# A Minibinder Against the Helix and Terminal Strand of Sm D3

A histidine, set between two isoleucines in a strand near the end of the chain, marked the site studied here. The site also took in a short helical stretch and adjoining loops. The target was small nuclear ribonucleoprotein Sm D3 from Peronosporaceae, possibly one domain of it, and the binder was a 93-residue minibinder. All structures and effects on binding came from computation, not from experiment.

Target sequence: MAVTGKRGVGIPTILLHDGEGTIVSIEMKTGETYRGLLDETEDNMNCVMKDAVRTDINGNTSQVEQVYLRGSQILFIVFPDIYPLQPNVTIHISLG

Starting binder: PPPPVLIKGEIKKPNGKVVRYKEPLEDADEKEVLRIILRIAREAKKRRKPGKKKKVKARIERDKDRRRIIYDVIIEVDENGNITIFIKIRIEN

Backbone model:
């Protein structure tokens, strides 16, 4: 797990990296929510989601084949099944 | 200079008791904080009465590079044993 300079804020990055390949929910500071496959992650919390459902602040949904999310705009992430050997553990992490 | 690495935390139990801990870790990283959180969650599930909900609040503090990192953690175990962990991270100067 990458921690910038070994001593950066690592729990969000650790969870994001461990969550690659899982279905996650991400809420943006702007209020929209994406639920889909967490495909790629970066140490600064930027990430790519695939096959996502976008829900806007009014509750309207749309399909998004791929979206790049900037880590600075993420409000929180829900990891509903991140550790399969520890089933039924959901982690909500707030970045804000 | 003395090692500055200390992870401090407190757990507030439902009966009002507060459990405090300190771990002097020269090479502490965020993985150890995450392990502590997961351990608290597993112990909460283990000690819960079957069919009952349980809620645990914890605050973990870590000093790094002249900054204090605060982890506010809420752990909920529902009546079926499902665990939900809420983590809020703040940085203070």

The binder's fifth strand paired with the target strand around H92, while its first helix lay against target I11, I14, L15 and Y83. Each mutant was made from the running best and compared with it. All substitutions were in the binder.

## 1. K31Y/L34W/I85Y

In the binder's first helix, K31 touched target I14, and L34 touched target I11 and L15. In the fifth strand, I85 made backbone hydrogen bonds with target T90 and H92 and rested on I91. Replacing all three with aromatic residues was predicted to weaken binding. The mutant could not be placed on the target with confidence. The rings may have been too bulky for these close contacts, but no single one could be blamed.

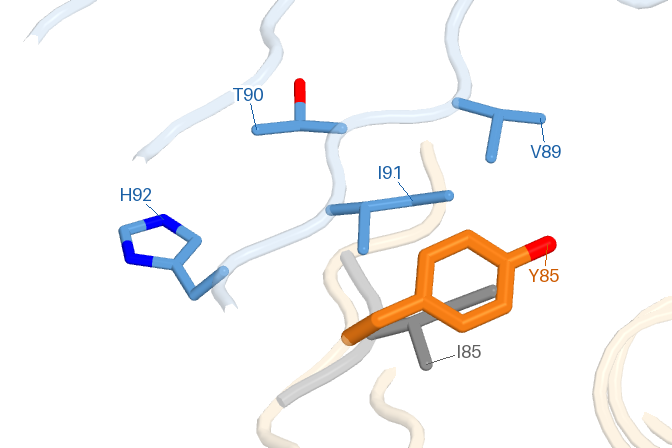
I85Y near target V89, T90, I91 and H92, with the mutant laid onto the earlier pose, the old side chain gray, the new one orange and target residues blue. Here and below, any dashes link polar atoms that lie close in one sampled model; the description keeps to bonds found in a majority of the models.

## 2. K31R

K31, the helical lysine lying against target I14, became arginine. This was predicted to strengthen binding, and the mutant became the running best. R31 kept the I14 contact and added a salt bridge to target D18. Elsewhere, binder I85 gained a contact with target V89 and binder N82 lost one with target N88. Arginine probably suited the position because its aliphatic stem could cover the isoleucine while its guanidinium group reached the carboxylate.

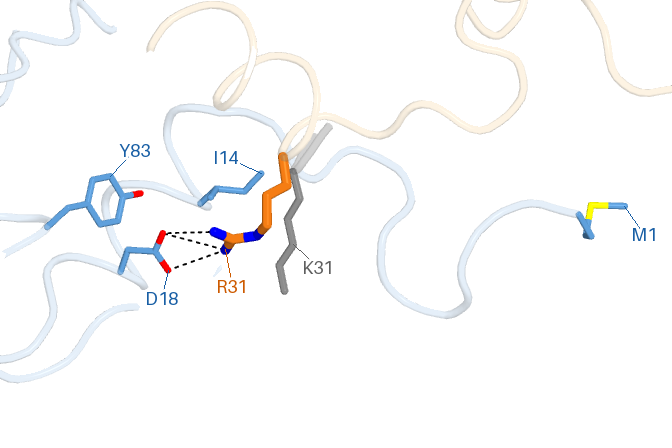
K31R with target I14, D18 and Y83.

## 3. I83L

Binder I83, in the fifth strand, touched target V89 and made backbone hydrogen bonds with N88 and T90. Its isomer leucine gave a poorer predicted binder. L83 made the same contacts, so these did not explain the loss. One possibility is that isoleucine, being branched at the β carbon, better supported the extended backbone.

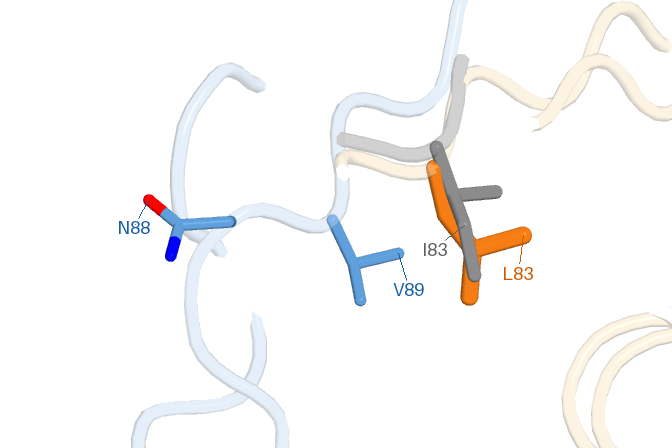
I83L beside target N88 and V89.

## 4. V33W

V33, a small side chain in the binder's first helix, rested against target I11. Tryptophan there was expected to hurt binding severely, and no reliable arrangement of the complex emerged. The indole ring was probably too large for the space between the helix and the target.

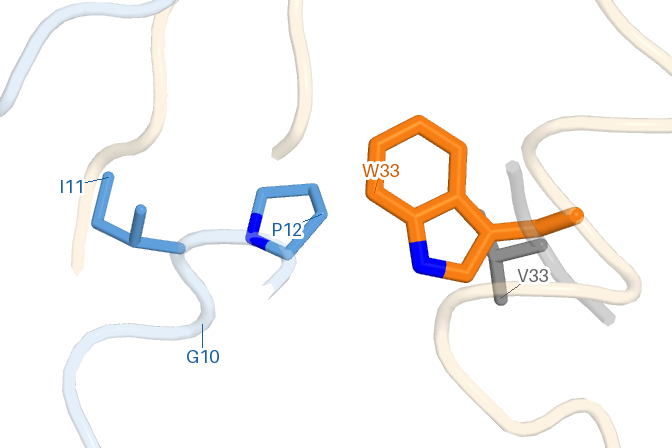
V33W near target G10, I11 and P12.

## 5. Y71R/I85M/I87R

Y71, in the binder's fourth strand, touched target I11. I85 and I87 paired through their backbones with target T90, H92 and S94, the first side chain touching V89 and I91 and the second I93. The triple mutant was a far poorer predicted binder, with no dependable pose. Two positive charges in a nonpolar patch were a plausible cause, although the methionine may also have contributed.

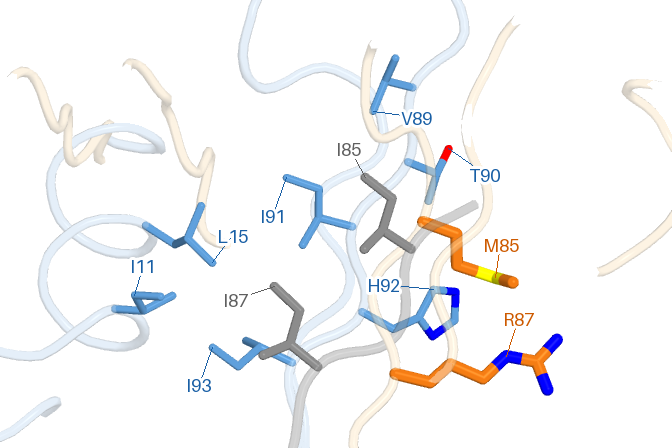
I87R and I85M, laid onto the earlier pose, among target I11, L15, V89, I91 and I93.

## 6. L38Y

L38, farther along the binder's first helix, lay against target Y83. Changing it to tyrosine was predicted to impair binding greatly, and left the binder's placement uncertain. Aromatic rings can pair well, but this position probably had room for a leucine and not for a longer, rigid phenol.

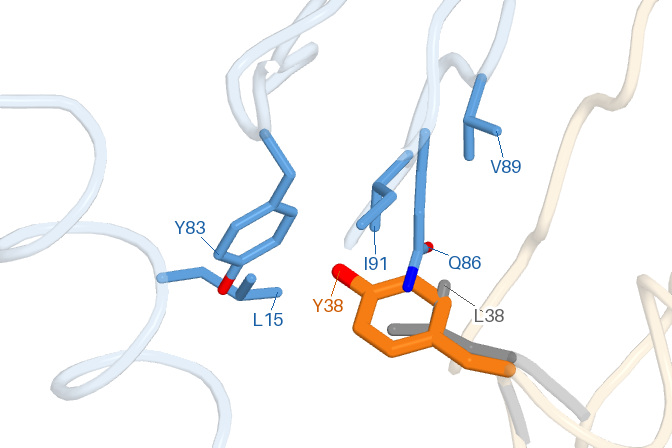
L38Y with target L15, Y83, Q86, V89 and I91.

## 7. F86Y

The ring of F86, in the binder's fifth strand, lay against target H92. Adding a hydroxyl group left predicted binding essentially unchanged, and the substitution was not kept. Y86 touched the same histidine, which suggested that the ring supplied the contact and the hydroxyl added little.

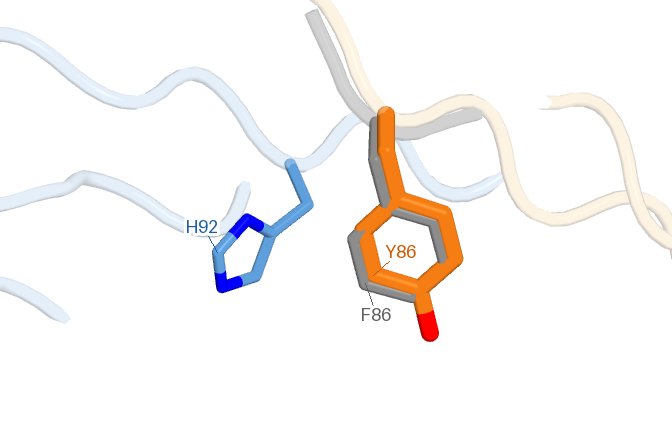
F86Y against target H92.

## 8. I11L

The binder's own I11, in its first strand, had no persistent contact with the target. Leucine made no appreciable difference to predicted binding and was not retained. L11 also stayed clear of the target. Binder K88 gained a contact with target S94, and binder I89 a backbone hydrogen bond to it, but these brought no evident advantage.

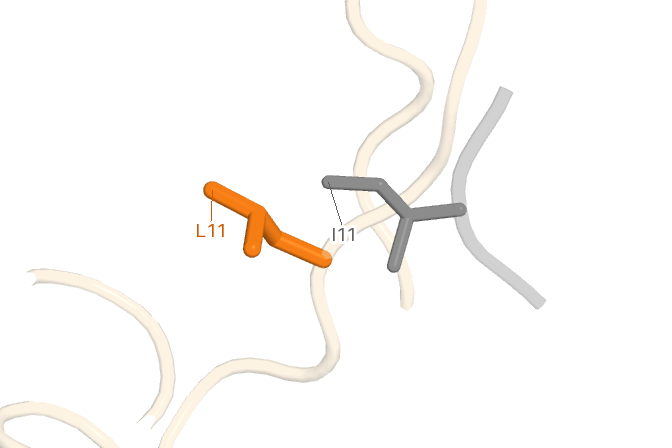
Binder I11L, with the old binder laid onto the new pose and no target residue close enough to be drawn.

## 9. E30D/T84N

E30, early in the binder's first helix, touched target V9, G10 and I11, while T84 in the fifth strand touched target T90. Together the substitutions were predicted to strengthen binding greatly, and both entered the running best. The shorter D30 touched G10 and I11 but no longer V9. N84 exchanged the T90 contact for a hydrogen bond to target H92. An amide is a good partner for an imidazole, so this bond may have accounted for the gain, but neither substitution was tested alone.

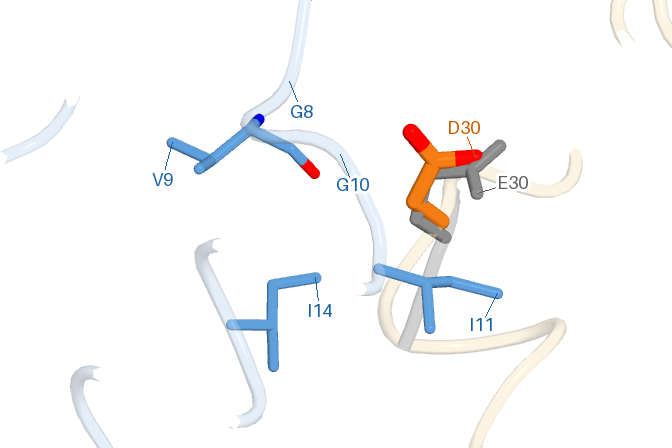
E30D with target V9, G10, I11 and I14.

## 10. V33L/K88H/I89Q

Binder V33 rested on target I11. Toward the end of the fifth strand, K88 only grazed target S94, and I89 touched target P12 and I93. This mutant was a better predicted binder and became the running best.

H88 formed hydrogen bonds to both the side chain and the backbone of target S94. Q89 kept the P12 contact, gave up I93, and made backbone hydrogen bonds with S94 and G96. Binder Y71 gained a hydrogen bond to the backbone of target I11, a residue that L33 only brushed. The longer strand pairing and added polar contacts probably helped, though the credit could not be divided among the three substitutions.

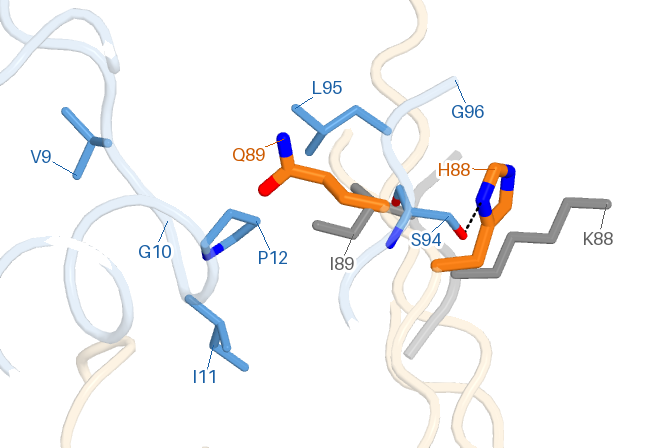
I89Q and K88H with target P12, S94, L95 and G96.

## 11. Y71F/N82S/Q89N

Binder Y71 touched target I11 and hydrogen-bonded to its backbone, and N82 made only glancing contact with target N88. Q89 touched target P12 and paired with S94 and G96. Trimming all three side chains was expected to hurt binding, and the mutant was set aside.

F71 still touched I11 but lacked the hydroxyl needed for the hydrogen bond. N89 kept P12 and S94 but lost the bond to G96, and binder H88 lost one of its bonds to S94. S82 remained marginal. The lost hydrogen bonds were the likely cost, with no way to tell which mattered most.

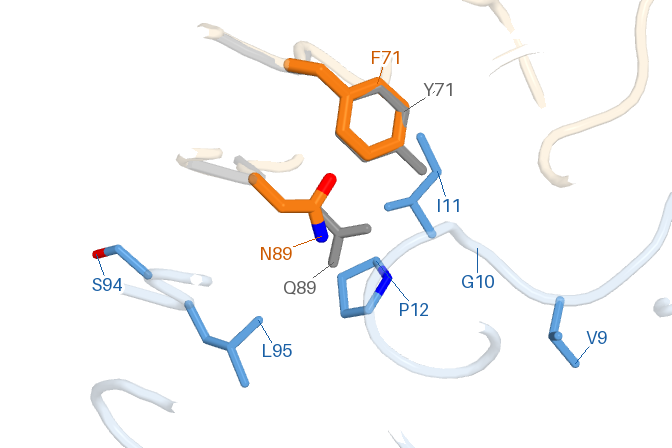
Q89N and Y71F with target I11, P12, S94 and L95.

## 12. D30Q/D65G

In the running best, D30 touched only target G10, while D65 sat in a binder loop without lasting target contact. Predicted binding stayed about level with the two substitutions, and neither was kept. Q30 touched the same glycine, and G65 stayed off the target. The contact with G10 apparently did not require a negative charge.

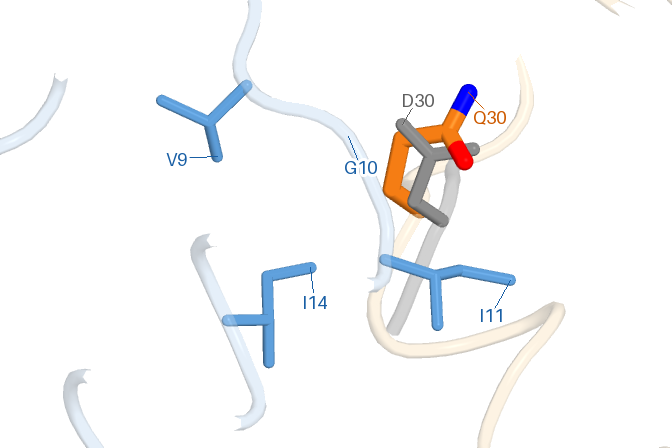
D30Q near target V9, G10, I11 and I14.

## 13. F86Y

Binder F86 still lay against target H92, now a hydrogen-bond partner of binder N84. In this setting, tyrosine was predicted neither to improve nor to impair binding, so phenylalanine stayed. Y86 preserved the histidine contact, and its hydroxyl again found no target partner.

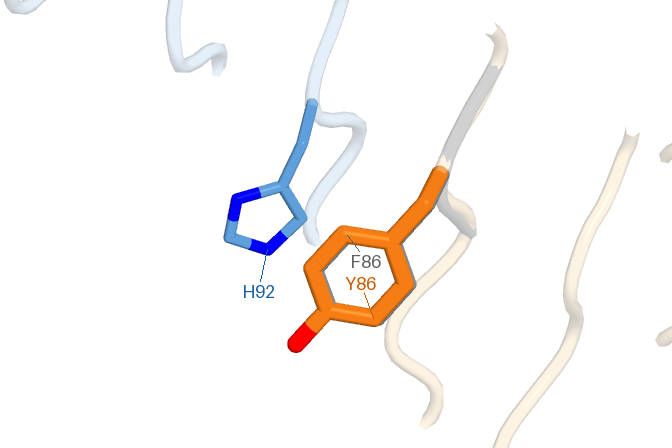
F86Y beside target H92.

## 14. K45H/N82D

K45, late in the binder's first helix, had no regular contact with the target, and N82 just reached target N88. The double mutant was about as good a predicted binder as the running best and did not replace it. H45 and binder I83 both picked up contacts with target P87, but binder R42 lost its hydrogen bond to target Q86. D82 remained at the fringe. The gains and the loss may have cancelled.

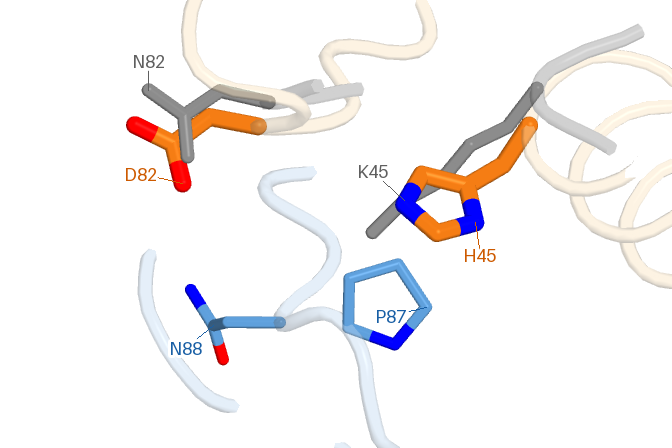
K45H and N82D with target P87 and N88.

## 15. D29S/D30Q/F86Y

Binder D29, in the loop before the first helix, made no stable target contact. D30 touched target G10, and F86 touched target H92. The combination had little effect on predicted binding and was not carried forward. S29 stayed away from the target, while Q30 and Y86 reproduced the old contacts. Removing two neighbouring negative charges thus seemed to matter little here.

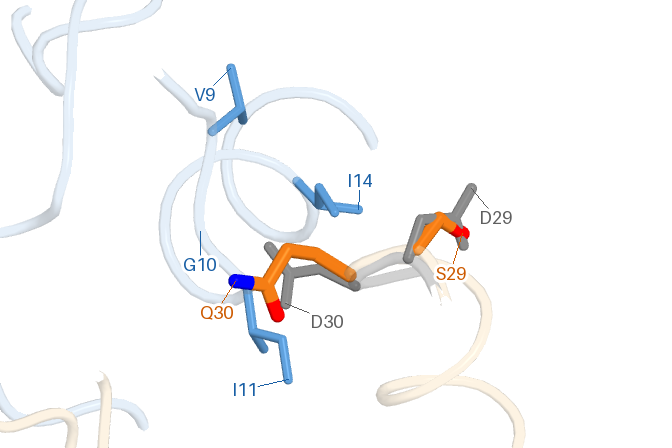
D30Q and D29S near target V9, G10, I11 and I14.

## 16. D30P/I87W

Binder D30 lay against target G10, and I87 touched target I93 while pairing with the backbone of H92 and S94. Proline and tryptophan together were predicted to impair binding, and both were dropped.

Each reached an additional target residue, I14 for P30 and I11 for W87, and kept the old contacts. However, binder I85 lost its contact with target I91, H88 its bond to the backbone of S94, and Q89 its bond to G96. The large indole may have disturbed the fit along the strand, although an effect of proline on the helix could not be excluded.

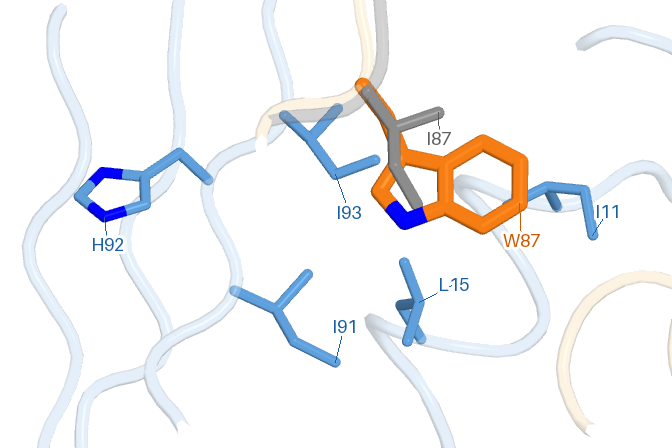
I87W among target I11, L15, I91, H92 and I93.

## 17. K45H

K45, which lacked a consistent target contact, was changed to histidine on its own. The mutant was expected to bind about as well as the running best, which was retained. H45 and binder I83 again touched target P87, and the hydrogen bond from binder R42 to target Q86 again disappeared. Histidine alone therefore produced this exchange of contacts, with no clear net benefit.

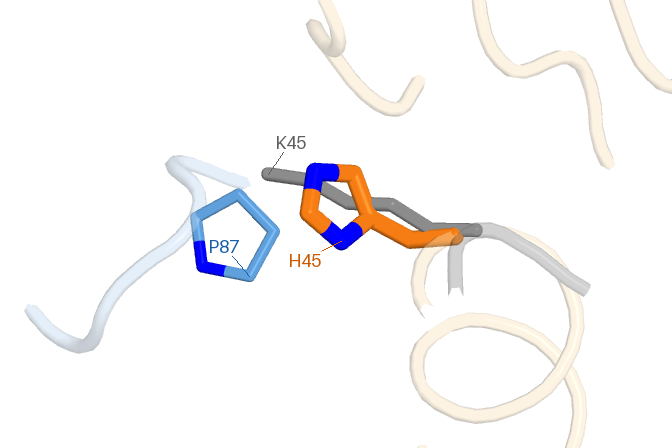
K45H next to target P87.

## What the target wants from a binder

The best design was mutant 10, a far better predicted binder than the start, with a confidently modelled interface. It carried E30D/K31R/V33L/T84N/K88H/I89Q.

Final binder: PPPPVLIKGEIKKPNGKVVRYKEPLEDADDRELLRIILRIAREAKKRRKPGKKKKVKARIERDKDRRRIIYDVIIEVDENGNINIFIHQRIEN

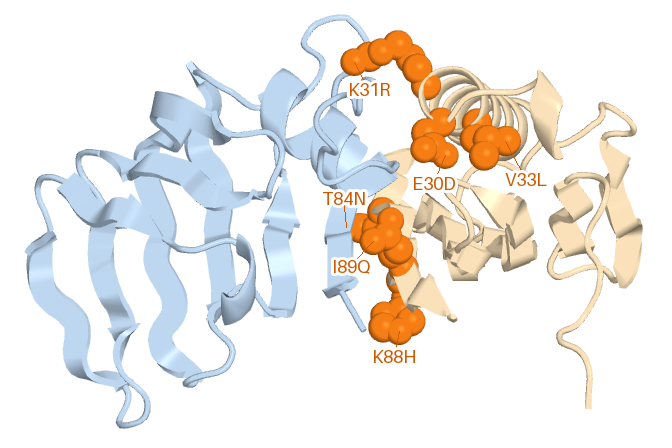
The whole final complex, with the target pale blue, the binder pale orange and the side chains that differ from the start shown as orange spheres.

The predictions favored a binder strand paired with the target backbone from N88 to G96. Isoleucines at binder positions 83, 85 and 87 covered target V89, I91 and I93, and even leucine was poorer at 83. Target H92 was met by an aromatic ring at 86, either phenylalanine or tyrosine, and a hydrogen-bonding asparagine at 84. Histidine at 88 and glutamine at 89 engaged the end of the target strand, while tyrosine at 71 reached the backbone of target I11. Support for these last four residues came from combined substitutions.

On the binder's helix, the predictions favored arginine at 31, spanning target I14 and D18, and modest aliphatic side chains at 33, 34 and 38. Positions 29, 30, 45 and 65 tolerated some variation. The main thing to avoid was added bulk in the nonpolar interface: tryptophan at 33 and tyrosine at 38 were each predicted to weaken binding greatly. Combinations that put aromatic or charged residues in place of the strand isoleucines, or that gave up hydrogen bonds to target I11, S94 and G96, were also disfavored.